# Editing a nanobody against a Crp/Fnr family regulator

The target, a Crp/Fnr family transcriptional regulator from Sediminispirochaeta: MNELDRLKQIALFSEFADKPERIQKILAVAERVQVRAGEVIIKEGDVGDTLFIILEGSVRIIKKTLQNEPYTVVILKENENVYFGELALVDSDRRSATVIAESDCSLISLARNSFLTLCREDYELGFRVVLQIAKKLSSSLRKMNQDVITLFEALVSEVDGEDLS

The starting nanobody: QVQLQESGGGLVQPGGSLRLSCSASGSISSYGYVGWYRQALGKQRELVANILDDGLKIYIDSVKGRFTISRDNAKNMVYLQMNSLKPEDTAVYFCNAAPAYDSSRPRPDSYWGQGTQVTVSS

In silico complex, binder last:
């Protein structure tokens, strides 16, 4: 149950599940990272450059509220074949959330410049990975639009409820 | 290089209070977060609280509502106010200044103090 087998199961690399040589190229430029529980992996507002894949452990994704309080968005665990920070592979914008190690973690990290160099050497690999990121972004946008409508309807219901009291 | 030194530990009865201080010899404002960890005898070091450079404070559940972390960047000080202390809070408390892993480069080193003993006994 090695890193190669783990990467085959991740949607980001799903088009290479039967093409281990391309997954090996990704592993060759990636770094292995150990973090302890409580360490901050990504800080909201920083300019980050790295995608992370969870091999062992779990991470907590936190947003800062307007009251400067932490709000936990989600906890990501290794058995969910998940990754985070992938937008850094395609842009250089600031991180949108803070990610903290919930437990001791083993991670694989892939820096933007290493990924871009690999893409120049193998355009098909680069195209397919970027396409998967685009598909995830499209799905997230549709869900976000649905969530906005749901919140709007809940807000209208709260206002109507208060008026009837 | 940043050197960290803790003070304020000691022996206290259950329900009592202590305030831990951590003085830094250099600027701690350049790190992604500063915090307190503790290690009880025979156990692994665990997080108690972090404060990020934007002021966000994060606590483990067992100390939430009883402990308050704060910092003074101008004085290069980090504080941990510990109220309603319990025997299970007995540990060596370490101050820590560290980068977020994804910080820009070169990455600053992570720094630890030598620790201060807190003993809560009846």
């Amino acid at each position: 149950m090695n890193e190669l087998d783990r990467l085959k199961q991740i949607a980001l690399f799903s088009e290479f599940a039967d093409k281990p040589e391309r997954i090996q190229k990704i592993l060759a430029v990636a770094e292995r990272v150990q973090v302890r529980a409580g360490e901050v992996i990504i800080k909201e507002g920083d300019v980050g450059d790295t995608l992370f894949i969870i091999l062992e452990g779990s991470v907590r994704i936190i947003k800062k509220t307007l009251q400067n309080e932490p709000y936990t968005v989600v906890i990501l665990k290794e058995n969910e074949n998940v990754y985070f920070g992938e937008l850094a592979l395609v842009d250089s914008d600031r991180r949108s959330a803070t990610v903290i190690a919930e437990s001791d973690c083993s991670l694989i990290s892939l820096a933007r410049n290493s990924f871009l160099t690999l893409c120049r050497e193998d355009y098909e690999l680069g195209f397919r990975v970027v396409l998967q990121i685009a598909k995830k972004l499209s799905s997230s946008l549709r869900k976000m639009n649905q969530d906005v409508i749901t919140l709007f309807e809940a807000l209208v219901s709260e206002v109507d409820g208060e008026d009837l009291s | 290089q940043v050197q960290l030194q803790e003070s304020g530990g000691g022996l206290v009865q259950p329900g009592g209070s202590l305030r831990l201080s951590c003085s830094a010899s250099g600027s701690i404002s350049s790190y992604g977060y500063v915090g307190w960890y503790r290690q009880a005898l025979g156990k692994q070091r665990e997080l108690v609280a972090n404060i990020l450079d934007d002021g966000l404070k994060i606590y483990i559940d067992s100390v939430k509502g009883r402990f308050t972390i704060s910092r003074d960047n101008a004085k290069n000080m980090v504080y941990l106010q510990m109220n309603s202390l319990k025997p299970e809070d007995t540990a060596v408390y370490f101050c820590n200044a560290a980068p977020a892993y994804d910080s820009s480069r070169p990455r600053p080193d992570s720094y630890w103090g030598q620790g201060t003993q807190v003993t809560v006994s009846s």

The site centers on the target's Ala37–Glu44 loop and neighboring strands. The binder's CDR1 meets this loop, CDR2 also reaches target Lys64 and Pro70, and CDR3 reaches target Phe52 and Arg95.

All structures and binding changes here are computed predictions, not observations. Numbering is sequential along each chain, and residues belong to the binder unless marked "target". Each variant is built from, and compared with, the best so far: the working design.

## Asp53Leu

Q: Asp53 in CDR2 forms a salt bridge with target Lys43. Is leucine a gain or a loss?

A: A predicted loss. Leucine only grazes the lysine, so the negative charge probably matters.

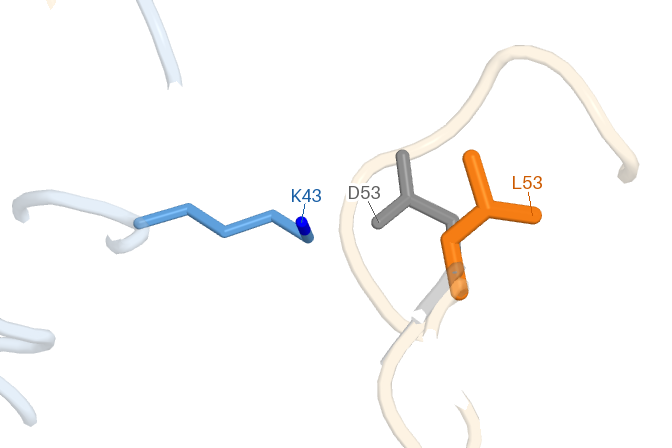
Asp53Leu beside target Lys43, with the old side chain gray, the new orange and target residues blue. Dashes in these pictures mark polar contacts in a single prediction; a bond that most other predictions lack is treated as absent in the text.

## Tyr33Phe

Q: Tyr33 in CDR1 rests against target Glu39 and Val40. Is predicted binding gained or reduced with phenylalanine?

A: Reduced. The same contacts persist, leaving the cost of removing the hydroxyl unexplained.

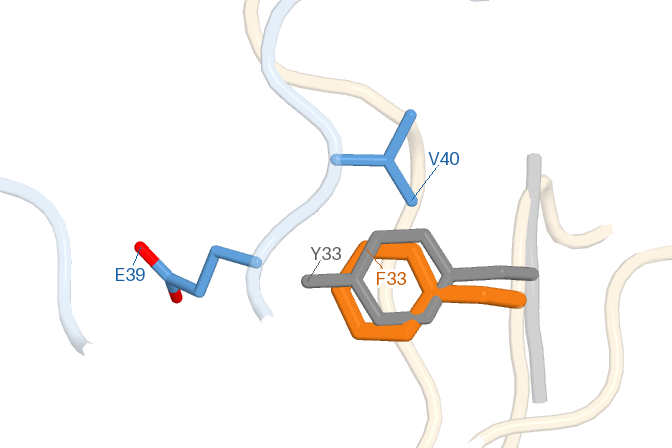
Tyr33Phe beside target Glu39 and Val40.

## Leu52Asn/Asp53Glu/Ser103Asn

Q: Leu52 and Asp53 contact target Lys43, while CDR3's Ser103 brushes target Asp46. Does this variant lose or gain affinity?

A: It loses heavily in the model. No reliable bound arrangement emerges, and no single edit can be blamed.

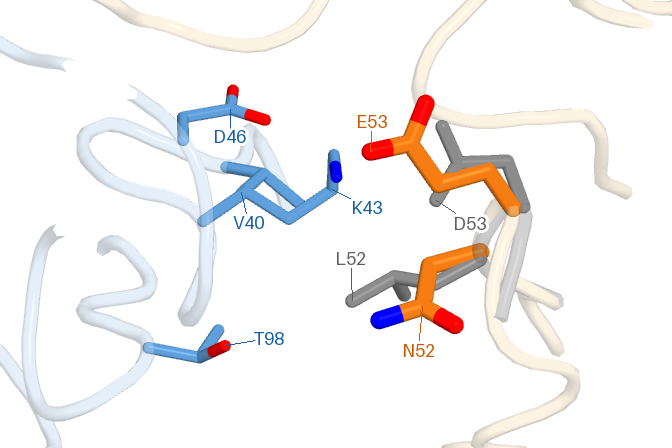
Leu52Asn/Asp53Glu overlaid on the earlier pose, near target Lys43 and Asp46.

## Ala100Thr

Q: Ala100 in CDR3 lies against target Val40. Does threonine loosen the binder's hold?

A: No, the predicted hold is about the same. Threonine meets the same valine, its extra bulk apparently adding little.

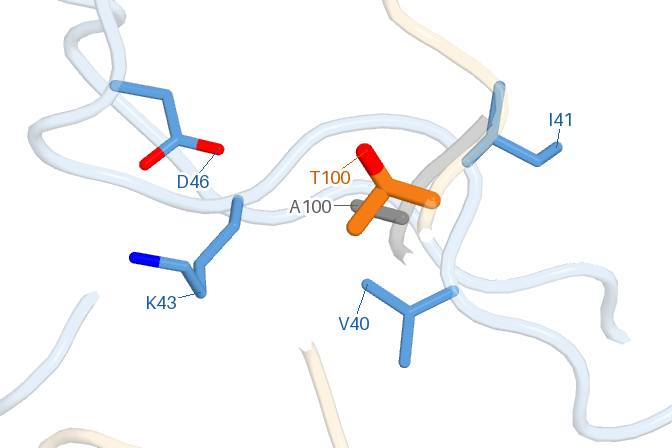
Ala100Thr near target Val40, Ile41 and Lys43.

## Gly32Ser/Ala100Val

Q: Gly32 in CDR1 skims target Lys43, and Ala100 meets target Val40. Would you call this pair a gain or a loss?

A: A predicted gain, and both edits are kept. Val100 spans target Val40, Ile42 and Lys43, while Ser32 has no stable partner and Asp53 loses its packing against that lysine. Broader nonpolar contact may help, though neither edit is tested alone.

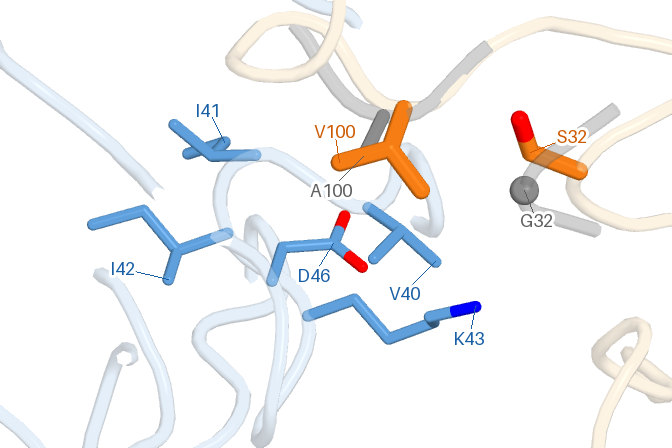
Gly32Ser/Ala100Val near target Val40, Ile42 and Lys43.

## Tyr31Phe

Q: Tyr31 in CDR1 makes no lasting target contact. Is binding gained or reduced with phenylalanine?

A: Neither, the model suggests. Phenylalanine also stays clear, so the hydroxyl seems dispensable.

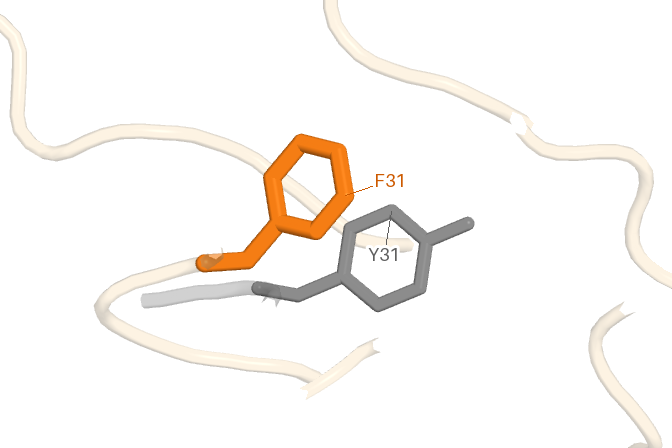
Tyr31Phe, with no target residue close enough to draw.

## Asn50Gln/Tyr101Ile

Q: CDR2's Asn50 hydrogen-bonds to the backbone of target Gly38. CDR3's Tyr101 touches target Val33, Ile41 and Phe52 and pairs backbones with target Val40. Does affinity rise or fall?

A: Predicted affinity barely moves. The hydrogen bonds survive, and isoleucine trades target Val33 for Val35, so these substitutes appear to do similar jobs.

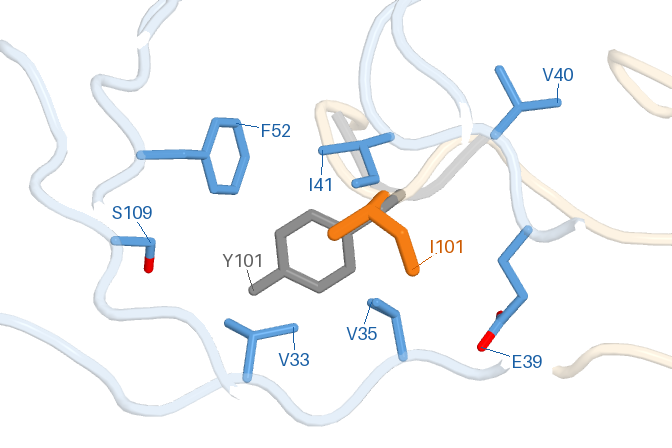
Tyr101Ile among target Val33, Val35, Ile41 and Phe52.

## Ser103Gly

Q: Ser103 only brushes target Asp46. Does glycine weaken the hold?

A: No, the predicted hold becomes firmer, and the edit is kept. Gly103 grazes target Thr50 and Phe52, and Arg105 gains a salt bridge with target Glu31, although Tyr101 and Asp102 give up some contacts. Glycine's flexibility may let CDR3 resettle.

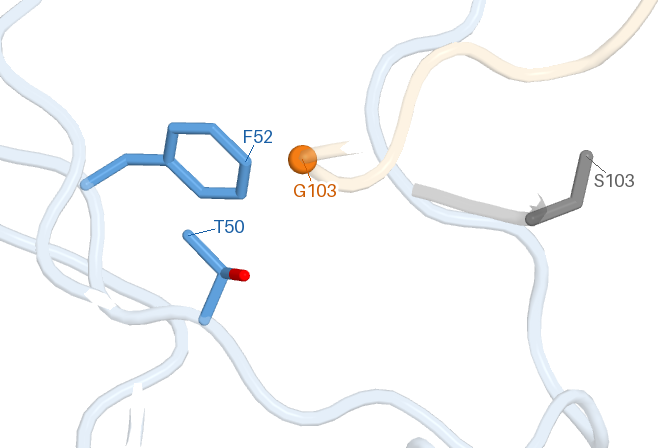
Ser103Gly near target Thr50 and Phe52, with the old binder overlaid on the new pose.

## Tyr101Ser/Asp102Glu

Q: Tyr101 now leans on target Val33 and Phe52, while Asp102 forms a salt bridge with target Arg95. Is replacing both a gain or a loss?

A: A predicted loss. Ser101 bonds to the backbone of target Val40, and Glu102 keeps the bridge and adds contacts, but Arg107 loses its bridge to target Glu39. That and the missing ring may outweigh the additions.

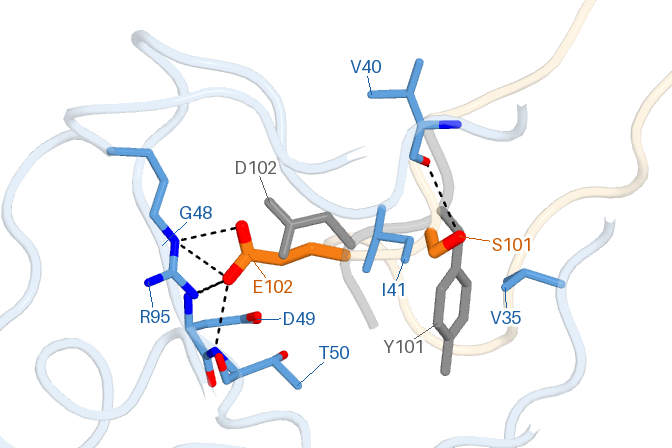
Tyr101Ser/Asp102Glu near target Val40, Ile41, Thr50 and Arg95.

## Leu52Gln/Leu56Asn/Ile58Phe

Q: In CDR2, Leu52 touches target Lys43; Leu56, target Lys64, Glu69 and Pro70; and Ile58, target Ile62 and Ile100. Is predicted binding gained or reduced by these edits?

A: Greatly reduced, with no trustworthy placement. Polar amides may replace the leucines' packing poorly, though the bulkier Phe58 could contribute.

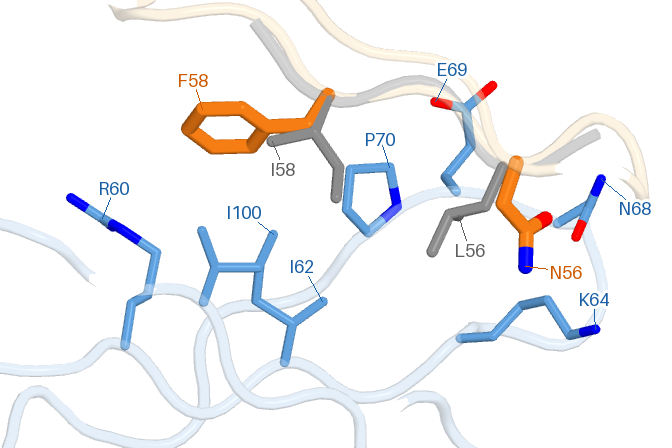
Leu56Asn/Ile58Phe overlaid on the earlier pose, near target Ile62, Lys64, Pro70 and Ile100.

## Tyr33Pro/Leu52Gln/Tyr101Ala

Q: Tyr33 contacts target Glu39 and Val40, now bonding to the latter's backbone. Leu52 meets target Lys43, and Tyr101 target Val33 and Phe52. Does this variant lose or gain affinity?

A: It loses a great deal of predicted affinity, and its position becomes uncertain. Stripping packing surface from all three CDRs is a plausible cause.

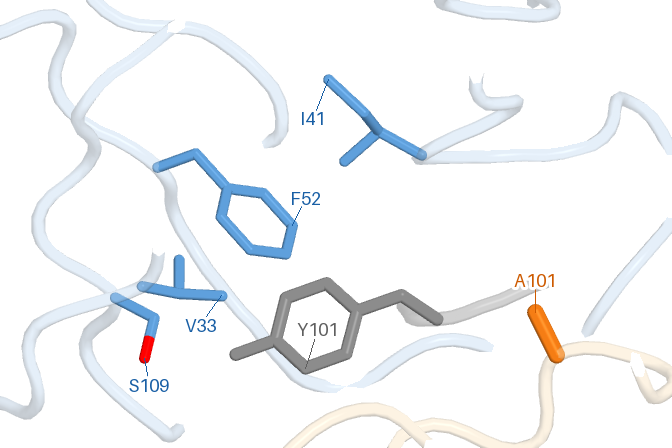
Tyr101Ala overlaid on the earlier pose, near target Val33, Ile41 and Phe52.

## Ser104Gly

Q: Ser104 in CDR3 has no stable target partner. Does glycine reduce the hold?

A: Yes, the modelled hold weakens. Gly104 finds no partner either, and Tyr101 regains its backbone bond with target Val40, so contacts don't explain the loss.

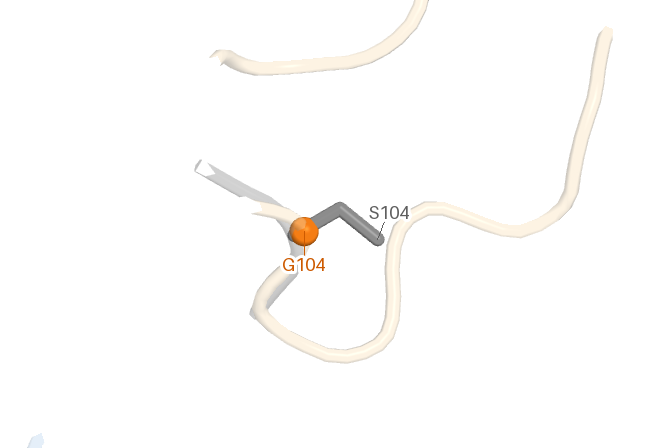
Ser104Gly, with no target residue within drawing range.

## Tyr31Phe, revisited

Q: With Gly103 now in place, Tyr31 still sits off the interface. Is phenylalanine a gain or a loss here?

A: Seemingly a wash, by prediction. Again, neither ring engages the target steadily.

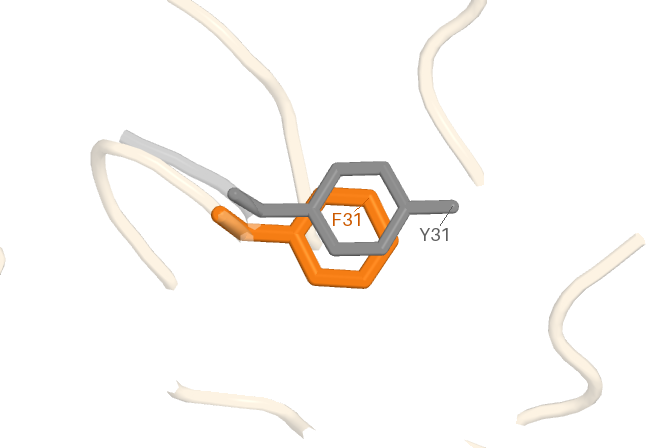
Tyr31Phe, with no target residue near enough to show.

## Leu52Tyr/Gly55Pro

Q: Leu52 rests on target Lys43, and nearby Gly55 skims target Asn68. Is binding gained or reduced with this pair?

A: Neither; computed binding is about unchanged. Tyr52 meets target Val40 and Ile100 and bonds to target Gly38, while Pro55 meets target Pro70. Tyr33 lets go of target Val40, perhaps offsetting these additions.

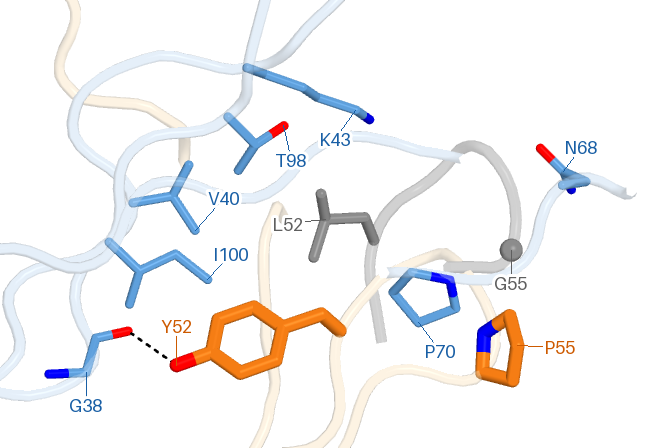
Leu52Tyr/Gly55Pro near target Gly38, Val40, Pro70 and Ile100.

## Leu56Asn/Gly103Pro

Q: Leu56 covers target Lys64, Glu69 and Pro70, while Gly103 grazes target Thr50 and Phe52. Does changing both lose or gain affinity?

A: Predicted affinity falls sharply, and no dependable complex emerges. Lost nonpolar packing, a stiffened CDR3, or both could be responsible.

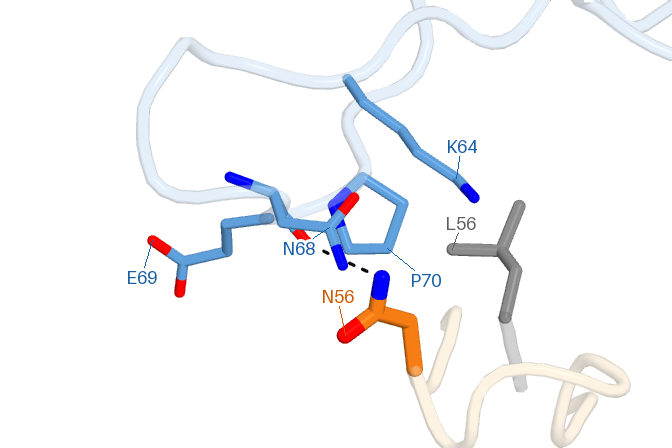
Leu56Asn near target Lys64, Glu69 and Pro70.

## Asn50Ser/Leu56Phe/Val100Ser

Q: Asn50 bonds to target Gly38, Leu56 covers the target Pro70 patch, and Val100 lies along target Val40–Lys43. Do these edits loosen the hold?

A: Yes, the predicted hold is far weaker. Phe56 keeps its patch and adds target Asn68, but Ser50 loses the bond and Ser100 retains only target Val40. The serines may be too small, though neither is isolated.

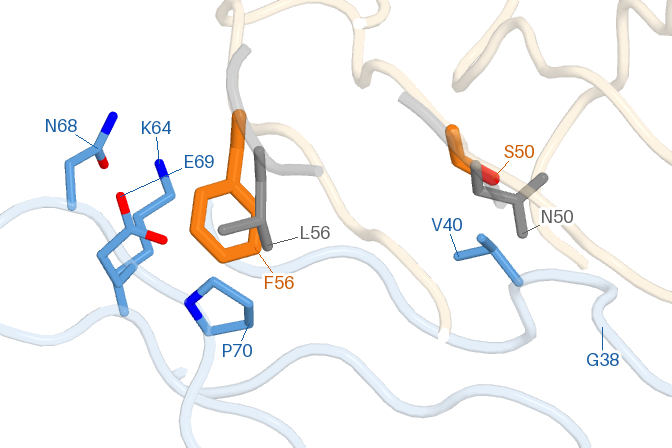
Asn50Ser/Leu56Phe near target Gly38, Lys64, Asn68 and Pro70.

## Pro99Asn/Ser104Gly/Pro108Gly

Q: None of the original residues, all in CDR3, touches the target steadily. In your view, is this variant a gain or a loss?

A: A predicted gain, and all three edits join the working design. Asn99 just brushes target Val40, and the glycines stay clear. Tyr101 adds target Val35 and a hydrogen bond to target Glu39, and Asp53 again lies against target Lys43, while Val100 releases target Ile42 and Lys43. Since Ser104Gly alone is unfavorable, replacing the prolines may be what lets the loop settle better.

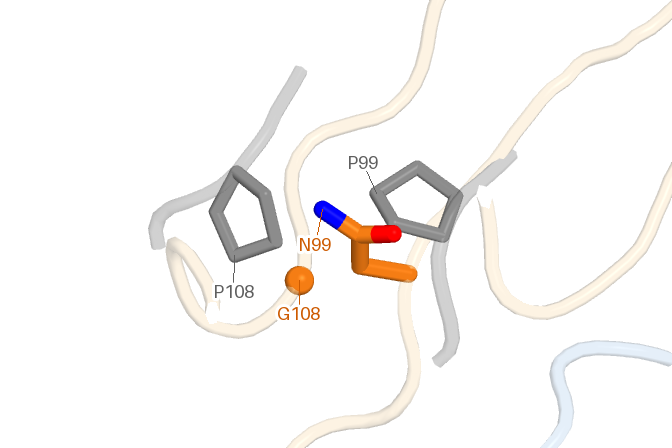
Pro99Asn/Pro108Gly, with no target residue close enough to draw.

## Ser32Tyr/Lys57Ala/Gly103His

Q: Ser32 grazes target Lys43, CDR2's Lys57 grazes target Pro70, and Gly103's backbone bonds to target Asp49. Is predicted binding gained or reduced by replacing them?

A: Greatly reduced. His103 bonds to target Asp46 instead, Tyr32 and Ala57 make only glancing contact, and Asp53, Val100 and Tyr101 each lose packing. The added bulk may displace the loops.

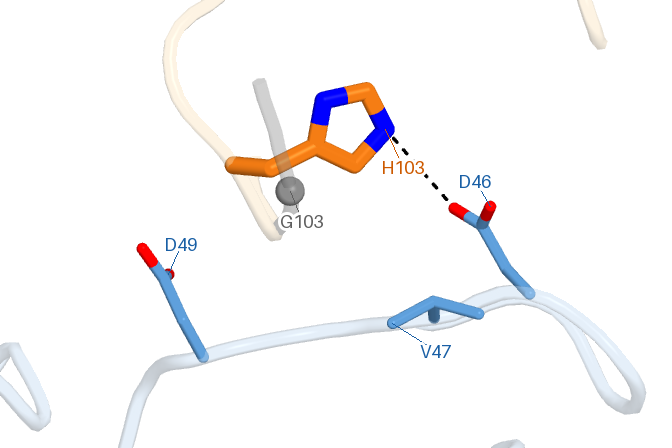
Gly103His near target Asp46, Val47 and Asp49.

## Gly32Ser/Pro99Asn/Ala100Val/Ser103Gly/Ser104Gly/Pro108Gly

These edits give the best design overall, predicted to bind far better than the start through a confidently modelled interface.

Its sequence: QVQLQESGGGLVQPGGSLRLSCSASGSISSYSYVGWYRQALGKQRELVANILDDGLKIYIDSVKGRFTISRDNAKNMVYLQMNSLKPEDTAVYFCNAANVYDGGRPRGDSYWGQGTQVTVSS

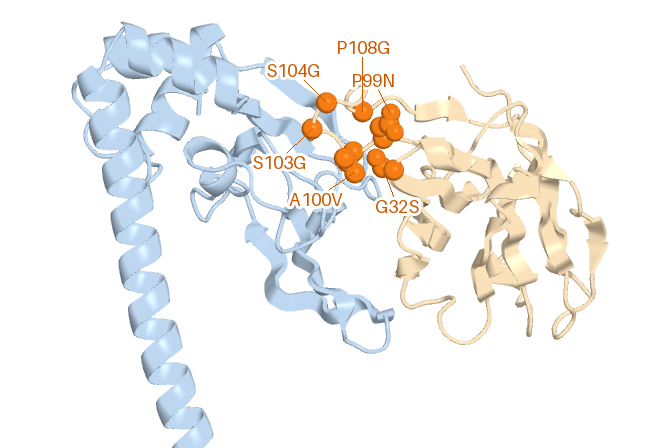
The final complex, with the target pale blue, the binder pale orange and changed side chains as orange spheres.

## What this target wants

Along the target's central loop, the predictions favor tyrosine at binder position 33, an amide at 50 to reach target Gly38, and a compact nonpolar residue such as valine at 100. Position 101 suits a large hydrophobic side chain, tyrosine or isoleucine, against target Phe52. Aspartates at 53, 54 and 102 pair with target Lys43, Lys64 and Arg95, though only Asp53 is tested alone. Nonpolar residues at 52, 56 and 58 complete the CDR2 surface.

The predictions also favor a pliable CDR3, with glycine at 103 and the joint edits at 99, 104 and 108. They argue against glycine at 104 alone and, on the evidence of combined edits, against polar amides at 52 or 56, small residues at 101, serine at 50 or 100, and proline or histidine at 103.